# A Helix Laid Across a Carrier Domain: Reading an Interface One Mutation at a Time

## The starting design and how it sits

The target is a carrier domain-containing protein from Planctomycetota. Carrier domains typically hold their cargo on a flexible arm attached to a conserved serine. The binder is a minibinder of 93 residues, built from helices. Every structure and every outcome described here was computed, not measured.

Target sequence: MTPSIADAVTTTIRSVLRDTGRDGREITPASVLAADIGLDSLDLAQTIVLLERSLGIDPFRSAPTTGSRPPLRTVSDLIAIYTSALNDSLDHS

Starting binder sequence: MEELEEVIKILSEEDLELLRAFIRVNFLPEGPSIEKLHKLFRAISEMAKEKGATFPYNIEEYEGFTEEELEELGREILEFIEKRLEEIAKESQ

Computed backbone of the complex, before any changes:
Amino acid sequence: MTPSIADAVTTTIRSVLRDTGRDGREITPASVLAADIGLDSLDLAQTIVLLERSLGIDPFRSAPTTGSRPPLRTVSDLIAIYTSALNDSLDHS
Amino acid sequence: MEELEEVIKILSEEDLELLRAFIRVNFLPEGPSIEKLHKLFRAISEMAKEKGATFPYNIEEYEGFTEEELEELGREILEFIEKRLEEIAKESQ
Repeated sequence: MTPSIADAVTTTIRSVLRDTGRDGREITPASVLAADIGLDSLDLAQTIVLLERSLGIDPFRSAPTTGSRPPLRTVSDLIAIYTSALNDSLDHS
Repeated sequence: MEELEEVIKILSEEDLELLRAFIRVNFLPEGPSIEKLHKLFRAISEMAKEKGATFPYNIEEYEGFTEEELEELGREILEFIEKRLEEIAKESQ
């Protein structure tokens, strides 16, 4: 049974927070990664590394050109990027 | 840049993967800035310190850089990281 993208993102964020003693925070799609959850820029980078390993998807492999990627402010933003990348890989027929 | 390239050679695969994610996700999107460069160099300096080395940098050297120059610098650093990660992958063959 493969977890949903939303479940994988939430679980990974909790894992990053647990490693630094910050677990137990509420995480919802509307949660702001920095302000509400407290992920700094290195925490976010670590989350991305772990998500790539758990999902097998790297939506950041291609370096972005100017303004081509939505900003990563909230949990839902992160879910959307991985959901879009998964759909693109499934649509290659 | 020779000092940075030398430090990258001693960092672990885990360190390099984290730096790669930071550059792709935090540094390059929405335009690089001197503040983001300072965060990047600070992270590299801390990683070097853990390996018993130093990464001296003077952020003031970059205060005159344009956004385009900072972007070029970030992409160059990313190239060094990706090259080293490829070398590590080959060593594990």

In the starting model, helix 2 of the binder did most of the work. Its middle lay over a largely greasy patch of the target. The binder's Leu18 rested against the target's Leu42, Ala45 and Gln46, Ala21 met Ala45 and Ile48, and Val25 reached Leu44, Ile48 and Phe60. Phe22 sat against Ser41.

Charged and polar residues framed this patch. The binder's Glu17 formed a salt bridge with the target's Arg53, and Arg24 formed one with Asp58 while lying along Phe60 and Arg61. The side chain of Asn26 hydrogen-bonded to the backbone of Ser41. Outside helix 2, the contacts were few: Ala43 touched Leu42, and Arg75 hydrogen-bonded to the backbone of Pro64. This design was the first reference, the version against which a mutation is judged.

## The far end of helix 2: position 29

The first step was Pro29Tyr. Pro29 lies towards the end of helix 2, near the target loop that contains Arg69, Pro70 and Leu72. In the starting model it only grazed Arg69, leaving the hydrophobic surface around it largely unused.

The mutant ranked far higher, a large predicted gain, and became the new reference. Tyr29 settled among the target's Phe60, Arg69, Leu72 and Ile81. Its side chain hydrogen-bonded to the backbone of Pro70, and its own backbone hydrogen-bonded to Arg69, replacing a similar bond from the backbone of the binder's Arg24. The likely reason is that tyrosine combines a broad aromatic ring, suited to greasy neighbours, with a hydroxyl that can satisfy a polar group beside them.

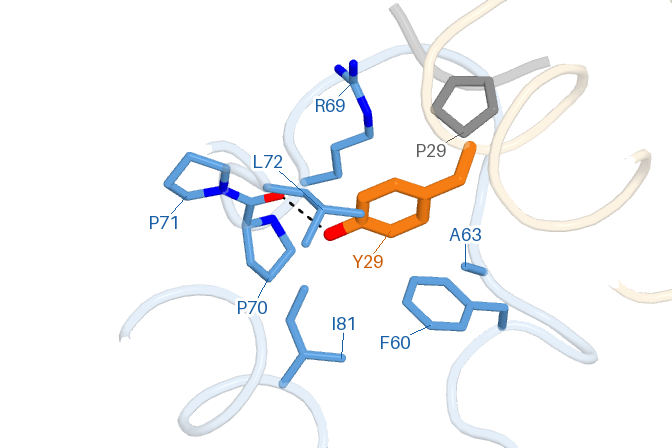
Close-up of Pro29Tyr, with the old side chain in gray, the new one in orange and the target's Phe60, Ala63, Arg69, Pro70, Pro71, Leu72 and Ile81 in blue. Dashes in these pictures mark polar contacts in a single prediction; the text follows the consensus of the predictions, so the two can differ.

## Beside Ser41, and out on helix 5

The next step joined two mutations, Asn26Leu + Arg75Met. Asn26 sits on helix 2 next to the target's Ser41, holding its backbone through a side-chain hydrogen bond. Arg75, on helix 5, no longer had a lasting contact with the target in the reference.

The pair was less likely to bind, by the model, so the Pro29Tyr design remained the reference. Leu26 still lay against Ser41 and added contact with Leu44, but the hydrogen bond was gone. Met75 touched nothing. Leucine has no polar group to offer Ser41, which may explain the loss, though Arg75Met was not tested separately here.

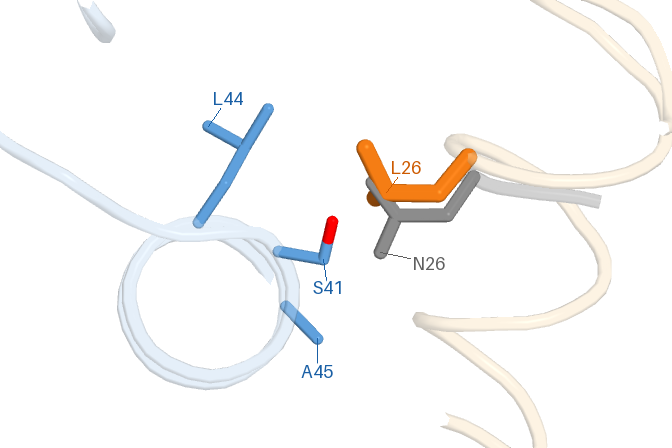
Close-up of Asn26Leu beside the target's Ser41, Leu44 and Ala45.

## Loops and helix 4, away from the target

Glu3Gly + Phe65Tyr came next. Both residues lie in loops of the binder, and neither had a lasting contact with the target.

Predicted affinity was higher, a plain gain, and both mutations were carried into the new reference. Yet Gly3 and Tyr65 made no lasting target contact either. The contacts do not explain the gain, and nothing here divides the credit between the two.

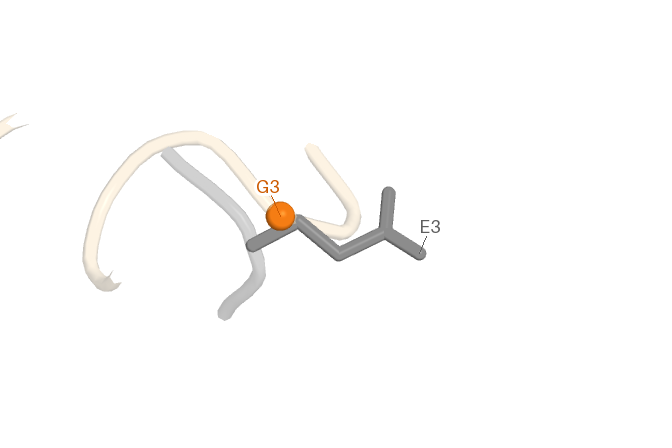
Close-up of Glu3Gly, where no target residue is close enough to be drawn.

Step four was Glu63Arg, on helix 4. It swaps a negative side chain for a positive one at a place where the old residue touched nothing on the target.

The result was about level with the reference, which was kept. Arg63 also stayed clear of the target. Even a full reversal of charge appears to matter little at this distance, at least in the prediction.

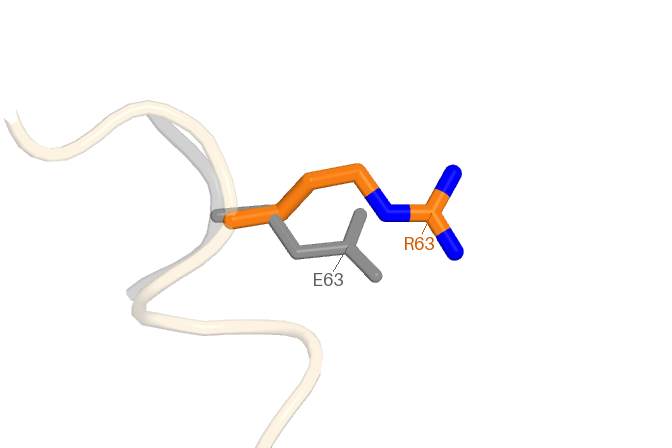
Close-up of Glu63Arg, where no target residue is close enough to be drawn.

## Back to helix 2: positions 14 and 26

Glu14Asp + Asn26Phe followed. Glu14, near the start of helix 2, came only loosely near the target's Arg53. Asn26 still hydrogen-bonded to the backbone of Ser41.

This pair was expected to reduce affinity, and the reference did not change. Asp14 gained a salt bridge with Arg53, while Phe26 lay against Ser41 and Leu44 without the hydrogen bond. Some neighbouring contacts also faded, including that of the binder's Tyr29 with Leu72. One plausible cause is the loss of a polar partner for Ser41, but this step alone cannot separate the two mutations.

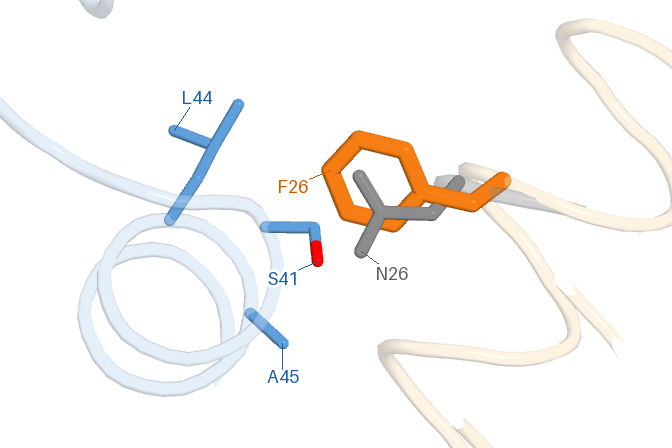
Close-up of Asn26Phe beside the target's Ser41, Leu44 and Ala45.

The following step made Glu14Asp by itself, in the same reference, where Glu14 hung loosely near Arg53.

Predicted affinity was essentially unchanged, and the reference stayed. Asp14 again formed the salt bridge with Arg53. Since the binder's Glu17 already paired with that arginine, a second negative partner may have added little. The result also suggests that the loss in the previous step did not come from Glu14Asp alone.

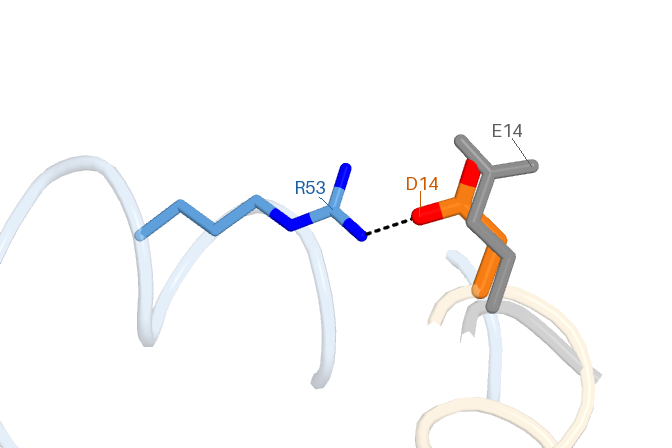
Close-up of Glu14Asp beside the target's Arg53.

## Helix 1, behind the interface

Val7Ala trimmed a hydrophobic side chain on helix 1. Val7 had no lasting contact with the target.

The mutant ranked about the same, and the reference was retained. Ala7 touched nothing on the target, and the only listed change was that the binder's Phe22 lost its contact with Ala45. A small trim this far from the target seems to be tolerated.

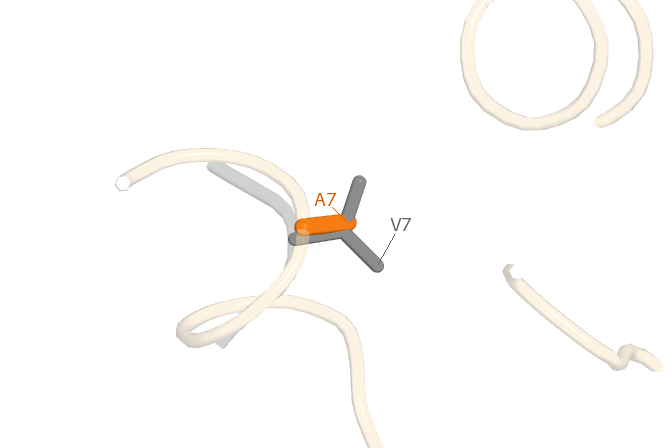
Close-up of Val7Ala, where no target residue is close enough to be drawn.

## The greasy centre: positions 22 and 26

Phe22His + Asn26Phe changed two neighbours on helix 2. In the reference, Phe22 rested against the target's Ser41, Leu42 and Ala45, and Asn26 held the backbone of Ser41.

The double mutant ranked lower and was not carried forward. His22 hydrogen-bonded to Ser41 and kept its contact with Leu42, but lost Ala45. Phe26 touched Ser41 and Leu44, again without the hydrogen bond. Histidine is more polar than phenylalanine and may suit this hydrophobic patch less well, but the shares of the two mutations remain unresolved.

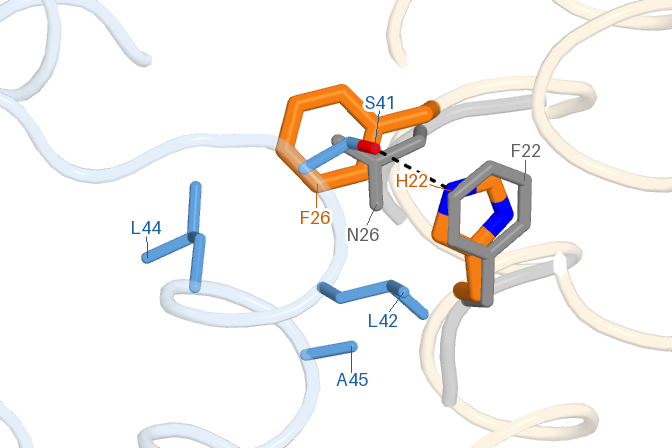
Close-up of Phe22His + Asn26Phe beside the target's Ser41, Leu42, Leu44 and Ala45.

Asn26Phe + Glu50Arg came next. Asn26 had the same bond to Ser41 as before, and Glu50, on helix 3, had no lasting contact with the target.

It was less likely to bind, by the model, and the reference stood. Phe26 again exchanged the hydrogen bond for contact with Leu44, while Arg50 reached nothing. The missing polar contact is the more visible candidate, although Glu50Arg cannot be cleared by this step.

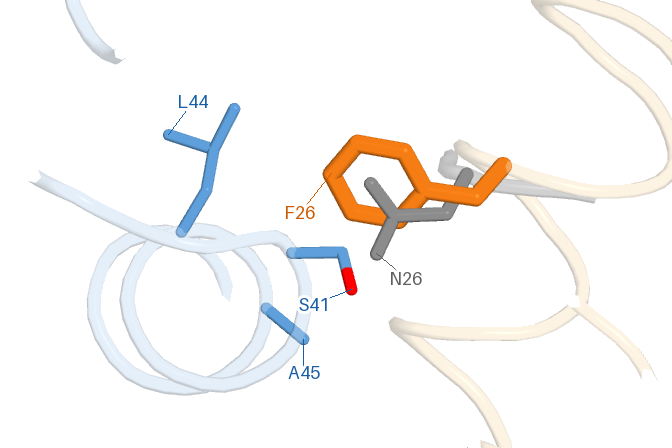
Close-up of Asn26Phe beside the target's Ser41, Leu44 and Ala45.

## Two aromatic positions together: 22 and 29

Phe22Gln + Tyr29Phe altered both aromatic residues of helix 2. Phe22 covered Ser41, Leu42 and Ala45. Tyr29 lay among Phe60, Arg69, Leu72 and Ile81, with a hydrogen bond from its side chain to the backbone of Pro70 and one from its backbone to Arg69.

This brought a large predicted loss, and the reference was unchanged. Gln22 made only slight contact with its former neighbours. Phe29 kept most of its greasy contacts and its backbone bond to Arg69, but lost the bond to Pro70. The step removed both a hydrophobic ring and a hydroxyl, and either could have contributed.

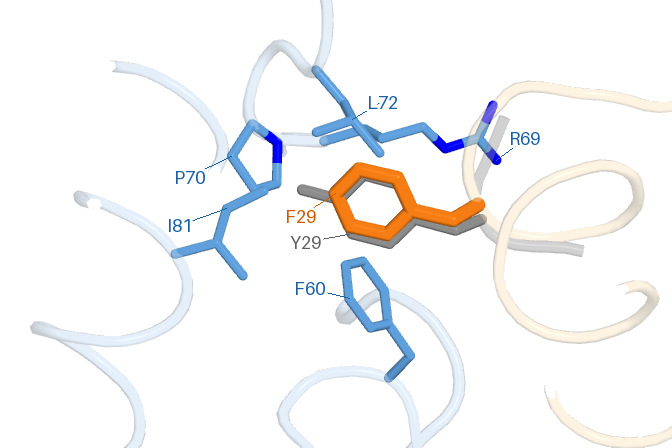
Close-up of Tyr29Phe beside the target's Phe60, Arg69, Pro70, Leu72 and Ile81.

## Position 26 alone

Asn26Phe was then made by itself, replacing the asparagine whose side chain hydrogen-bonded to the backbone of Ser41.

Predicted affinity was lower, and the reference remained in place. Phe26 met Ser41 and Leu44, while nearby contacts with Ala45 and Leu72 thinned out. With no other mutation present, the loss belongs to this one. The extra hydrophobic contact probably did not repay the lost hydrogen bond.

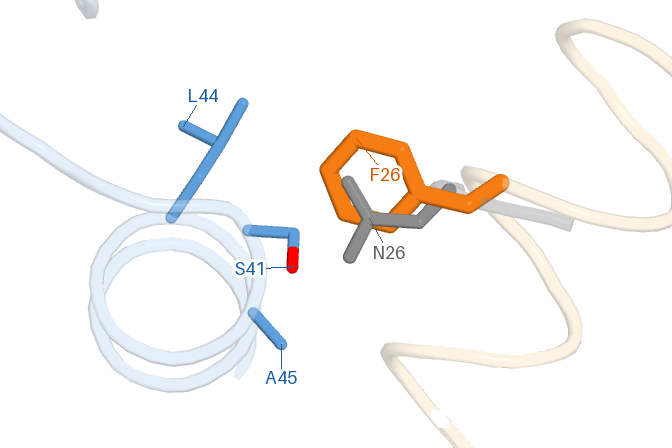
Close-up of Asn26Phe, made alone, beside the target's Ser41, Leu44 and Ala45.

## The charged edge: position 20

Arg20Phe + Arg75His changed two positive residues. Arg20, on helix 2, lay loosely near the target's Glu52, and Arg75, on helix 5, lightly touched Ala63.

The pair ranked far lower, and the reference was kept. Phe20 lay against the target's Arg61, while His75 had no lasting contact. Losing a positive charge near Glu52 may have hurt, but the two mutations were not separated.

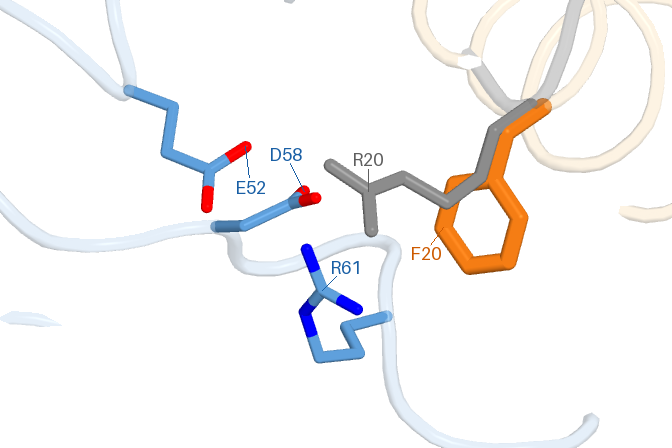
Close-up of Arg20Phe near the target's Glu52, Asp58 and Arg61.

## Helices 4 and 3, on the outside

Glu61Ala removed a charged side chain from helix 4, where Glu61 had no lasting contact with the target.

The outcome was close to neutral, and the reference did not move. Ala61 touched nothing on the target either, which fits a position with no direct part in the interface.

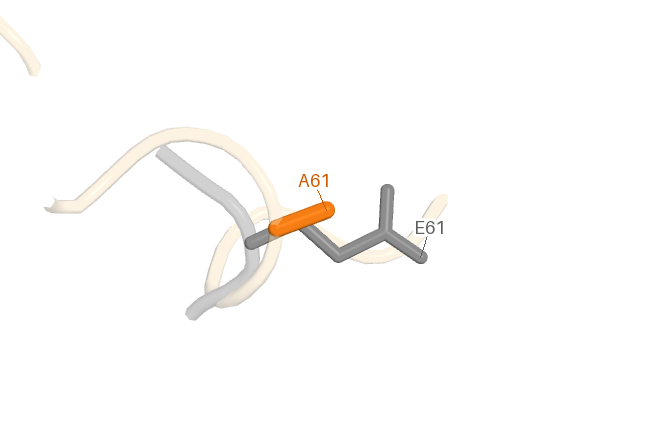
Close-up of Glu61Ala, where no target residue is close enough to be drawn.

Lys36Ala did much the same on helix 3, removing a positive side chain that also had no lasting contact with the target.

Again the mutant ranked about level, and the reference was retained. Ala36 stayed clear of the target, but in this model Asn26 lost its contacts with Ser41, including the hydrogen bond. That this cost nothing visible is a caution: the bond's presence in a single model does not settle the ranking.

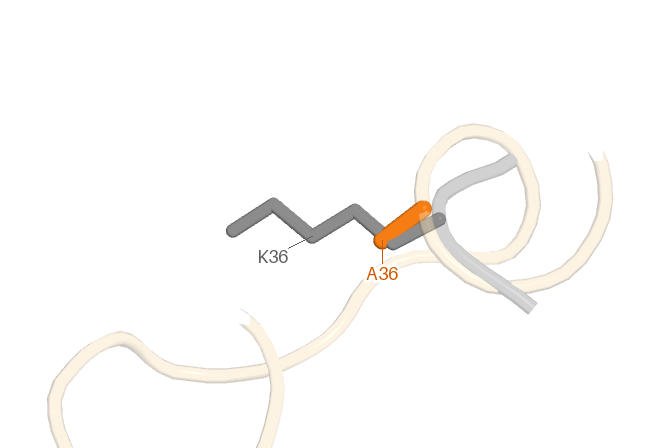
Close-up of Lys36Ala, where no target residue is close enough to be drawn.

## The upper patch: positions 18, 22 and 39

Leu18Trp + Lys39Phe placed two large aromatic residues near the target. Leu18, on helix 2, rested against Ala45 and Gln46, and Lys39, on helix 3, came only marginally near Ser41.

A large predicted loss followed, and the reference stayed. Trp18 touched Leu42 as well as Ala45 and Gln46, and Phe39 also reached Leu42. More contact did not mean a better ranking. Tryptophan's bulk may be hard to fit where leucine sat, but the contacts do not show this, and Lys39Phe could share the blame.

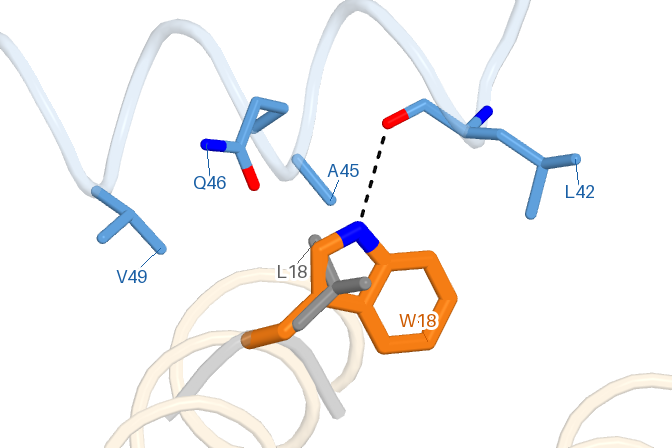
Close-up of Leu18Trp beside the target's Leu42, Ala45, Gln46 and Val49.

Leu18Ile + Phe22Ala changed the same patch in the direction of smaller or differently shaped side chains. Leu18 still met Ala45 and Gln46, and Phe22 covered Ser41, Leu42 and Ala45.

The double mutant was far less likely to bind, by the model, and was not carried forward. Ile18 kept only Gln46, and Ala22 made no more than light contact with Ala45. The loss of phenylalanine's large hydrophobic surface is a likely contributor, though Leu18Ile was changed at the same time.

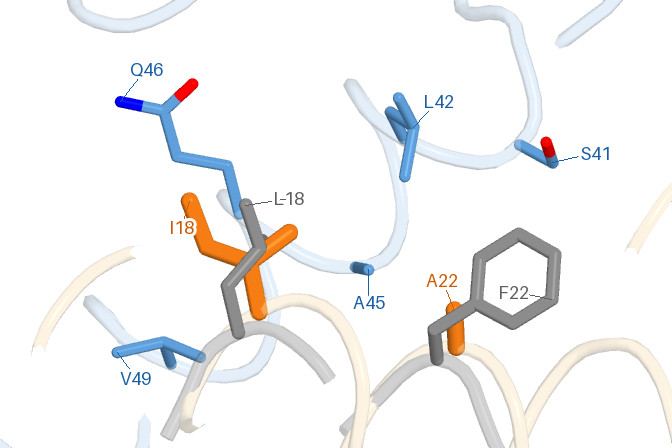
Close-up of Leu18Ile + Phe22Ala beside the target's Ser41, Leu42, Ala45, Gln46 and Val49.

## The final design

The overall best was the reference set at the third step: the starting design with Pro29Tyr, Glu3Gly and Phe65Tyr. It ranked far higher than the start.

Final binder sequence: MEGLEEVIKILSEEDLELLRAFIRVNFLYEGPSIEKLHKLFRAISEMAKEKGATFPYNIEEYEGYTEEELEELGREILEFIEKRLEEIAKESQ

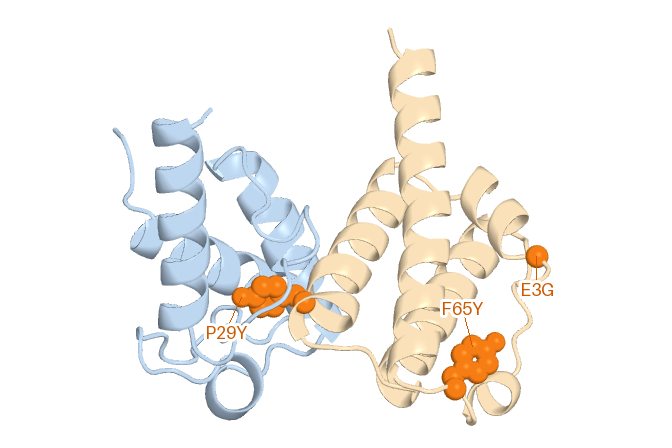
The whole final complex, with the target in pale blue, the binder in pale orange and the side chains that differ from the start as orange spheres.

## What this target wants from a binder

The predictions favor a single helix laid across the target's surface from Arg53 to Ile81, with each position matched to its neighbours. At position 29, they favor tyrosine, whose ring suits Phe60, Leu72 and Ile81 and whose hydroxyl can reach the backbone of Pro70. Phenylalanine there was tried only alongside a change at position 22, so the hydroxyl's own value is uncertain.

At position 22, a large hydrophobic ring against Ser41, Leu42 and Ala45 looks best. Histidine, glutamine and alanine all appeared in designs that ranked lower, but always with a second mutation. Leucine at position 18 is also the safer choice, with the same reservation about tryptophan and isoleucine.

At position 26, the predictions favor a small polar side chain that can bond to the backbone of Ser41. Phenylalanine was worse alone, and leucine was worse in a pair. Around this core, negative residues suit Arg53, with Glu17 already in place, and Arg24 suits Asp58. Keeping Arg20 near Glu52 seems prudent, though its replacement was never tested alone.

What to avoid is trading a fitted polar contact for extra grease, or adding bulk simply to gain contact. Positions away from the target, such as 7, 36, 61 and 63, tolerated the mutations tried. The gain from Glu3Gly + Phe65Tyr shows that distant changes can still matter in the prediction, for reasons the contacts do not reveal.